Sequence changes in a minibinder against a lipocalin-like protein

The target is a lipocalin-like domain-containing protein from Gammaproteobacteria.

Target sequence: MRHQLIGLWQLTGMIYPETGQRVPFQEAIAPTIELIVYQDEGTFQFVKHFDGIDTVFDIATQQFSGSNKHAVIEHRQGRWTLEKDRLTEHSESDGKPKRVRILSVNETELIIEEPPKKGIALQMIYTRRSNLMK

Starting binder sequence: EEFYFDSVEEAYEFLRKEIEKIDEDDEPEFVFEVDDDDPENVIVRVAIKVGDEPYRERILVIKKDENWKDKVLNMLAYLLLRLFRR

Folding the sequences together gives this model.
């Protein structure tokens, strides 16, 4: 499982709680992009930005890059740990660790369960990317 | 009250702005109903309850296009993400 988490992931959908239906996100409806990189040395980066930015993760610099027509909404980085199916993110800019449950992971897809809010724990679908170009 | 939109994208932006006005700590409750009986428009009824206040209803009349079903489902999913994530 740890080896399978390493890579670049884009948020591409969620599981609709009432029906269990997979809902692929459509960029035209909500034009934001979320990316996560998990690296073997135990570091992670998270970027959320408005659509219209071609974003690339550069392995040599371990940084996101791209043309920036719109403001980045959020950027977080730090360290991650894995215990069984529980992934913990320790962000440098946030004192509160984020703990998620890995429901499944393979070469193309990662499904995680977010911490519950008001009794609801959303299940998010990520797609593995080798490089993100628009 | 009825609000008219030419696209799901416009309806989503409207609802997003309405939800931004609500304090999360007030524990808002939402009910969504979709009525697609009309061949030209899909009607999405959004009922919002904040605390002990009665439900307030927003009726969204959205012009149907080629993929309106998937778009409406997508809009509802994005609203859930915004309301219940983290």

All structures and binding outcomes here are computed predictions, not laboratory measurements.

The first mutant carries the binder changes Y12L and N74Q. Y12, in helix 1, rests on target I29 and A30, while N74, in helix 2, hydrogen-bonds to the target backbone at P24 and Q26. The mutant is predicted to bind worse than the starting design. Q74 keeps only the P24 bond, L12 just grazes I29, and binder V8, E9 and K71 lose I29, suggesting that both helices sit less snugly on this target loop.

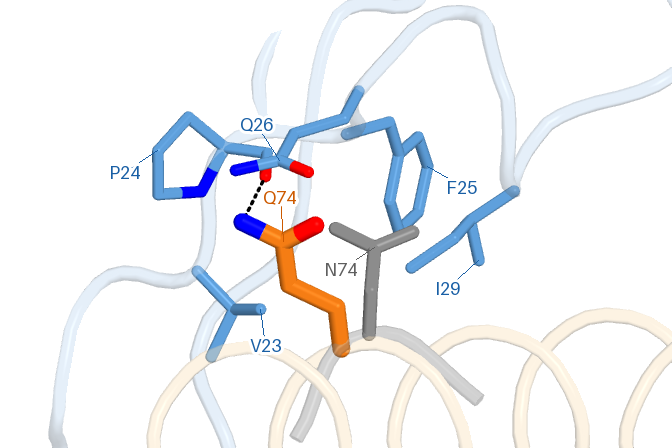
N74Q is shown near target P24, Q26 and I29, with the old side chain gray, the new one orange and target residues blue. In every panel, a dashed line is a polar contact in that particular model; the text goes by what most predictions agree on, which may be fewer bonds.

Next, Y78V and R85K alter helix 2, where Y78 covers target F25, I29 and A30, and R85 forms salt bridges with target E34 and E114. Predicted affinity decreases, leaving the starting design as the incumbent. No reliable pose emerges, but valine offers less surface and lysine may bridge two carboxylates less readily.

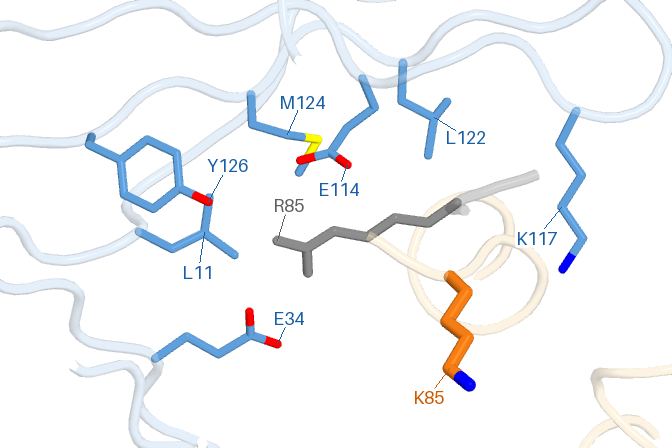
R85K is shown with target E34, E114 and Y126.

N74S and Y78R replace two binder residues that both lie against target F25 and I29. This mutant is predicted to bind better and becomes the incumbent. S74 keeps the bond to the target's Q26 backbone, though not to P24, while R78 stays against F25 and adds a hydrogen bond to the A30 backbone. Arginine plausibly suits a loop offering both nonpolar surface and exposed carbonyls, although either change could be responsible.

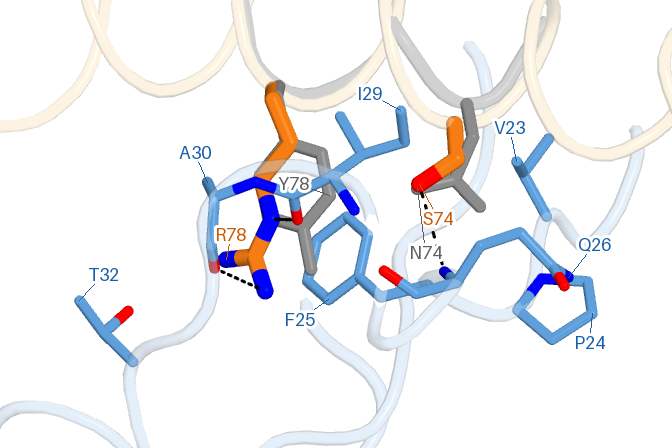
N74S and Y78R appear beside target F25, Q26, I29 and A30.

E9L, L76W, L80D and R86K come together. Binder E9 contacts target A28 and I29, L80 lies on target M14 and Y16, and the other two make only glancing contacts. The modelled interaction gets much weaker, with no dependable pose. Placing aspartate against a methionine and an aromatic ring is one likely cost.

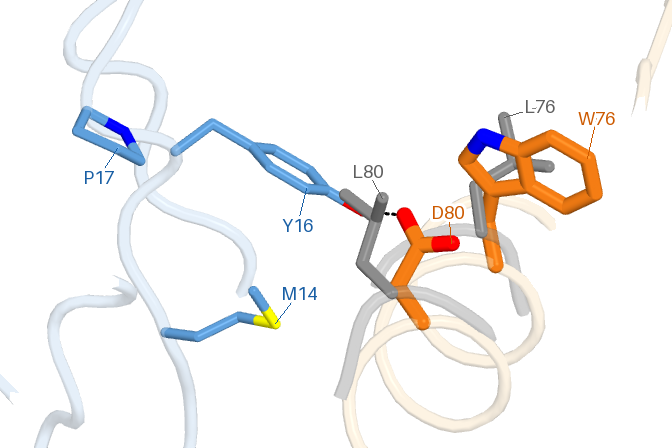
L80D and L76W are drawn with target M14, Y16 and P17.

Another mutant combines V8E, L73A, L81E and L83N. V8 touches target I29 and L81 sits against target F25 and M124, while binder L73 and L83 are peripheral. The set is predicted to destabilize the complex greatly. Its geometry is uncertain, but two carboxylates at hydrophobic contacts would probably be costly to strip of water.

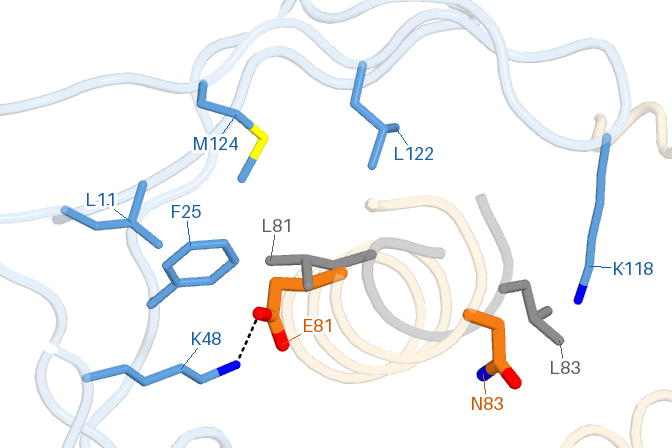
L81E and L83N are shown with target F25, K118 and M124.

E2V, E27D, V31N and A47G involve three strand positions without steady target contacts and a loop residue, E27, that brushes target K118. Predicted affinity increases, and all four are carried forward. D27 forms a salt bridge with K118, and binder L76 settles onto target Y16. The shorter acid may position its charge better, but the contacts do not reveal what the strand changes contribute.

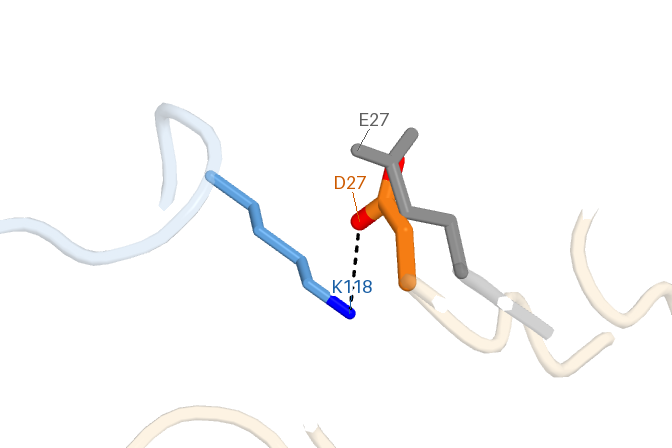
E27D appears beside target K118.

The changes D27W, D70L, L73E and R86Y affect that salt bridge, D70's contact with target Q26, L73's light contacts around target V23, and R86's contact with target P115. The mutant is predicted to bind far worse and cannot be placed reliably. Losing the charge pair and putting an acid near nonpolar surface could both matter.

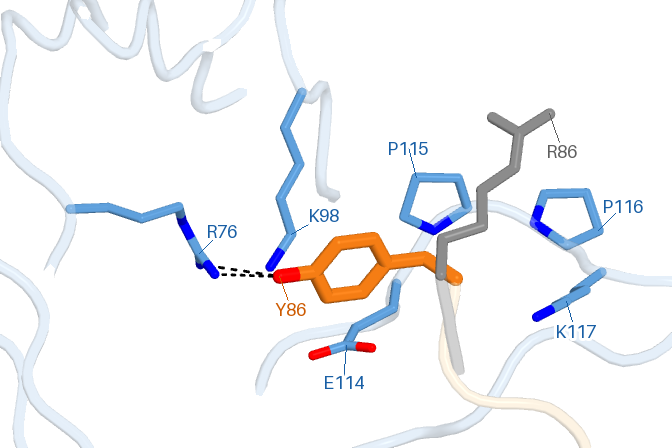
R86Y is drawn with target E114, P115 and K117.

R85K and R86K exchange two arginines, the first bonded to target E34, E114 and Y126, the second resting on target P115. The pair is predicted to be strongly deleterious. K85 loses both salt bridges and the hydrogen bond, and K86 makes only faint contacts. With charge conserved, arginine's reach and branched hydrogen-bonding group seem to be what counts.

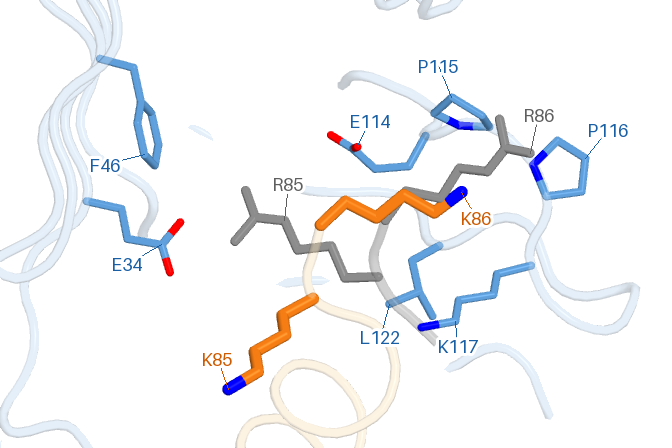
R85K and R86K are shown with target E34, E114 and P115.

S74M and A77W fall in the middle of helix 2, where S74 bonds to the target's Q26 backbone and A77 fits against target M14 and F25. Predicted affinity decreases sharply. There is no trustworthy pose, but such bulky side chains probably prevent the helix from approaching closely.

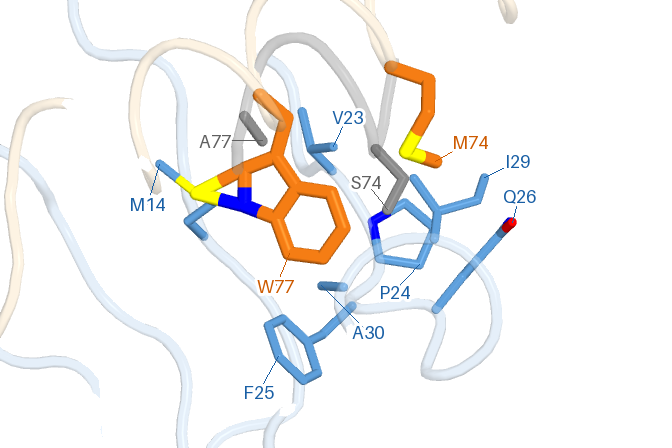
S74M and A77W appear among target M14, F25 and Q26.

S74G and L80M replace the same serine and the leucine lying on target M14, Y16 and P17. The modelled interaction becomes far weaker. M80 keeps M14 and P17 and trades Y16 for target I120, whereas G74 only skims target V23 and P24. Binder N67 and D70 also lose target Q26, and D27 loses its salt bridge. Glycine may both remove useful packing and loosen the helix.

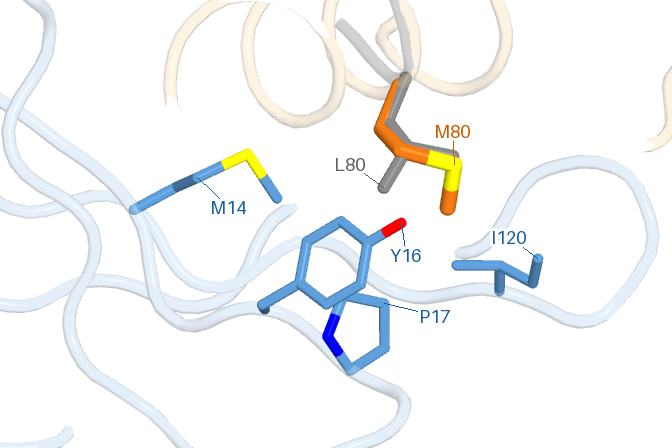
L80M is shown with target M14, Y16, P17 and I120.

E24N, S74A, L76Y and A77T alter a salt bridge to target K117 and contacts with target Q26, Y16 and F25, respectively. The combination is predicted to bind much worse. Y76 gains a hydrogen bond to target E18 and T77 keeps alanine's partners, but N24 disengages and A74 lacks the bond to the Q26 backbone. Those polar losses may outweigh the gain.

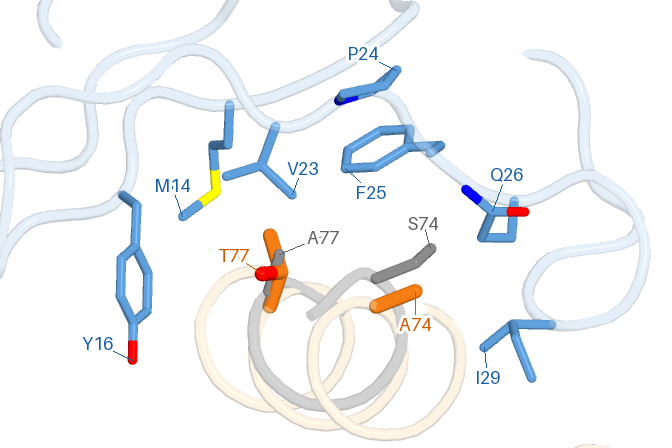
S74A and A77T are drawn with target M14, F25 and Q26.

M75L and F84V change a methionine that grazes target I29 and a phenylalanine lying against target K118, I120 and L122. They are predicted to stabilize the complex, and this mutant becomes the incumbent. L75 remains marginal, while V84 keeps I120 and L122 and meets target K117. Binder A77 gains target V23 and R78 gains I29, although binder E24 loses its salt bridge. A smaller residue at 84 may let the helix seat better.

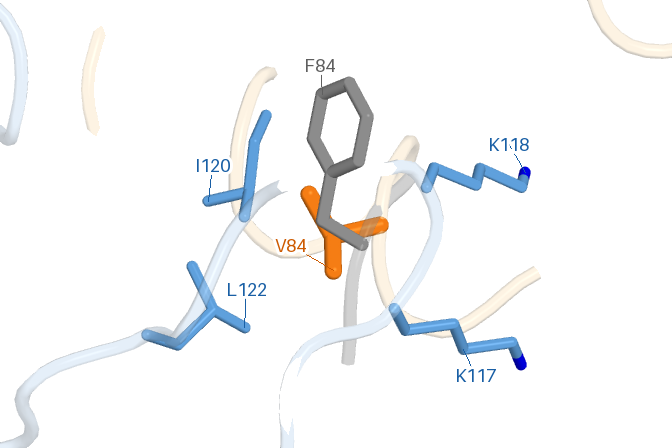
F84V appears with target K117, K118, I120 and L122.

K21S and R82L remove a positive charge from each helix, at positions with no persistent target contact. The pair is predicted to be neutral and is not kept. Neither new residue engages the target, which probably explains the indifference.

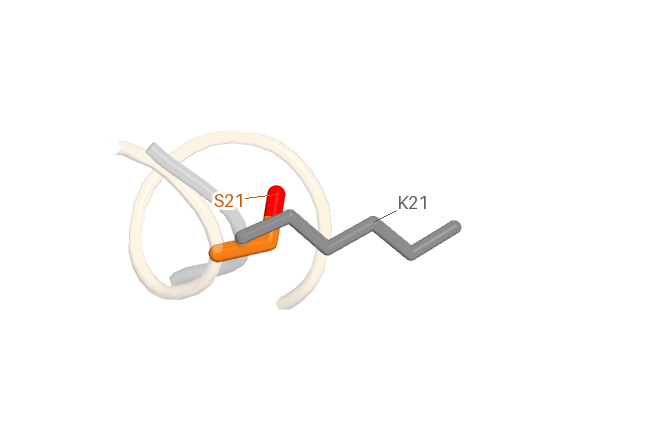
K21S is shown with no target residue close enough to draw.

V50R, in a loop off the interface, comes with V84F, at the valine touching target K117, I120 and L122. Predicted affinity decreases. F84 still meets I120 and L122, but binder L76 loses target Y16 and R78 loses target I29. This fits the ring shifting the helix, though V50R may contribute.

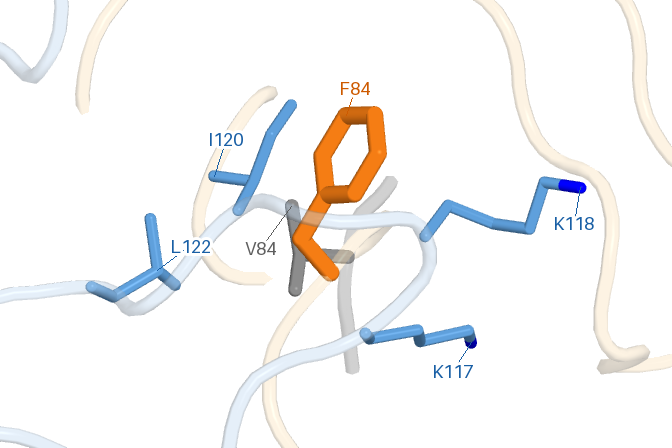
V84F is drawn beside target K117, I120 and L122.

The same V84F change is then paired with I43K, at a strand position with no steady target partner. This mutant is predicted to bind far worse. F84 contacts target K118, I120 and L122, while binder N67 and D70 lose target Q26. Both reversions point toward valine at 84. The contacts do not clearly explain the larger loss here, which might reflect lysine disturbing the binder's sheet.

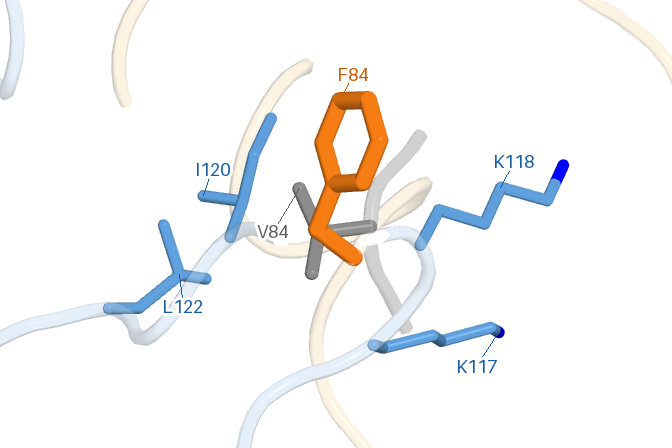
V84F is shown with target K118, I120 and L122.

Y12V and A77M replace the tyrosine on target I29 and A30 and the alanine against target M14, V23 and F25. They are predicted to destabilize the complex severely, and no pose is convincing. Valine may fall short of the target loop while methionine crowds a tight site.

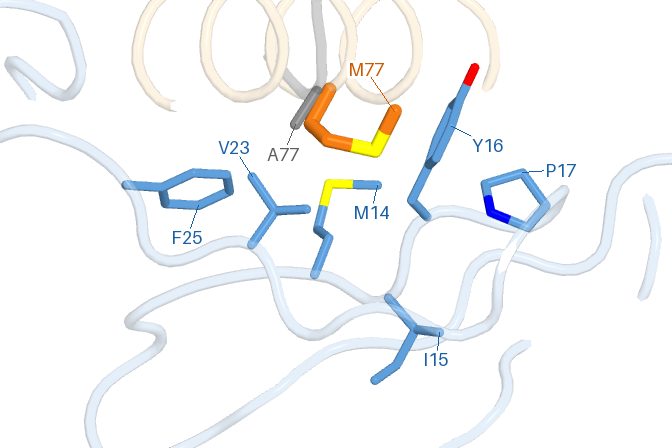
A77M appears among target M14, V23 and F25.

D70A, L73E, L76N and R78M run along helix 2. D70 contacts target Q26, L73 brushes target Q21 and V23, L76 lies on target Y16, and R78 bonds to the target's A30 backbone. The modelled interaction weakens greatly. The arrangement is unresolved, but methionine cannot donate arginine's hydrogen bond, and the polar replacements for leucine probably pack poorly.

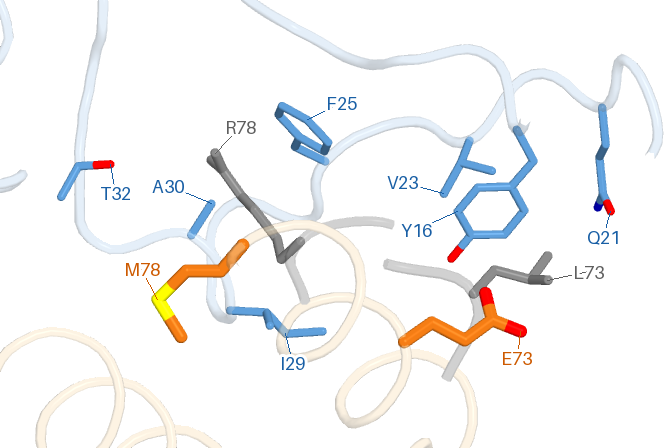
R78M and L73E are drawn with target Q21, V23, F25 and A30.

R78W and R86Y put aromatics in place of arginines, one bonded to the target's A30 backbone and resting on F25 and I29, the other making a backbone hydrogen bond with target K117. Predicted affinity decreases steeply. W78 and Y86 retain only slight contact with I29 and K117, respectively. A rigid indole seems unable to follow the target loop as flexible arginine does.

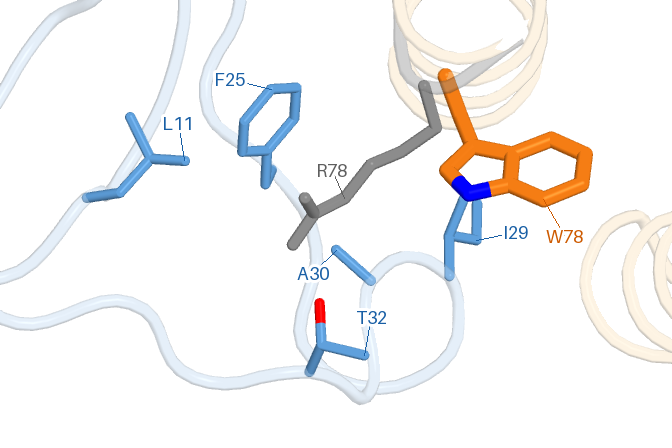
R78W is shown with target F25, I29 and A30.

D27F and L80R replace the aspartate paired with target K118 and the leucine on target Y16 and P17. The changes are predicted to be highly deleterious. R80 touches target M14 and Y16 and forms a salt bridge with target E18, but F27 disengages and binder R78 loses its bond to target A30. The new charge pair apparently cannot repay those losses.

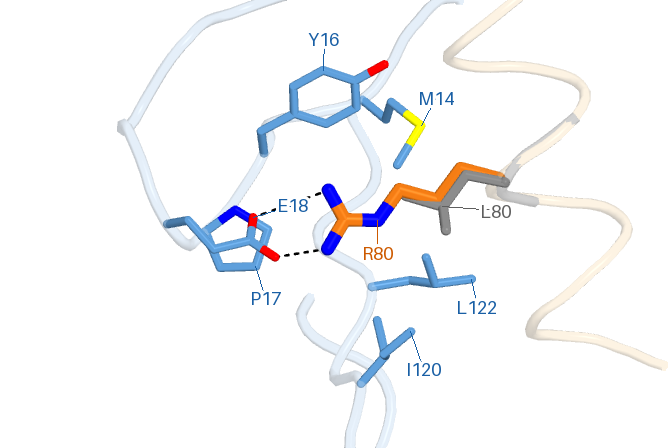
L80R appears with target M14, Y16, P17 and E18.

The best design carries E2V, E27D, V31N, A47G, N74S, M75L, Y78R and F84V. It is predicted to bind far better than the starting design, with a confidently modelled interface.

Final binder sequence: EVFYFDSVEEAYEFLRKEIEKIDEDDDPEFNFEVDDDDPENVIVRVGIKVGDEPYRERILVIKKDENWKDKVLSLLARLLLRLVRR

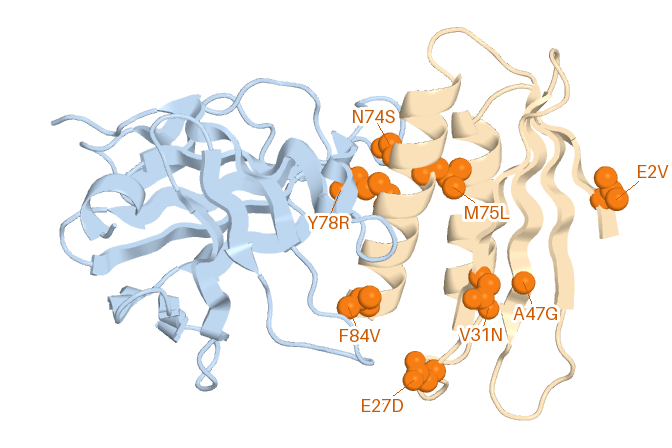
The final complex is shown with the target pale blue, the binder pale orange and side chains that differ from the start as orange spheres.

The predictions favor an interface carried by binder helix 2, though every mutant combines changes, so individual preferences are inferred. At the target's F25 to A30 loop, they favor a small hydrogen-bonding serine at binder position 74 and an arginine at 78 that both packs and bonds to the backbone. Binder V8 and Y12 support these at target I29, as do N67 and D70 at target Q26. The nonpolar target surface spanning M14, Y16, F25, I120, L122 and M124 is best matched by alanine at binder position 77, leucines at 76, 80 and 81, and a compact valine at 84.

For charge pairing, the predictions favor binder R85 against target E34 and E114, and binder D27 against target K118. They argue against extra bulk at binder positions 74, 77 and 84, loss of the hydrogen bond at 74 or 78, smaller residues at 12, charges at 80 or 81, aromatics at 27, and lysine in place of arginine at 85.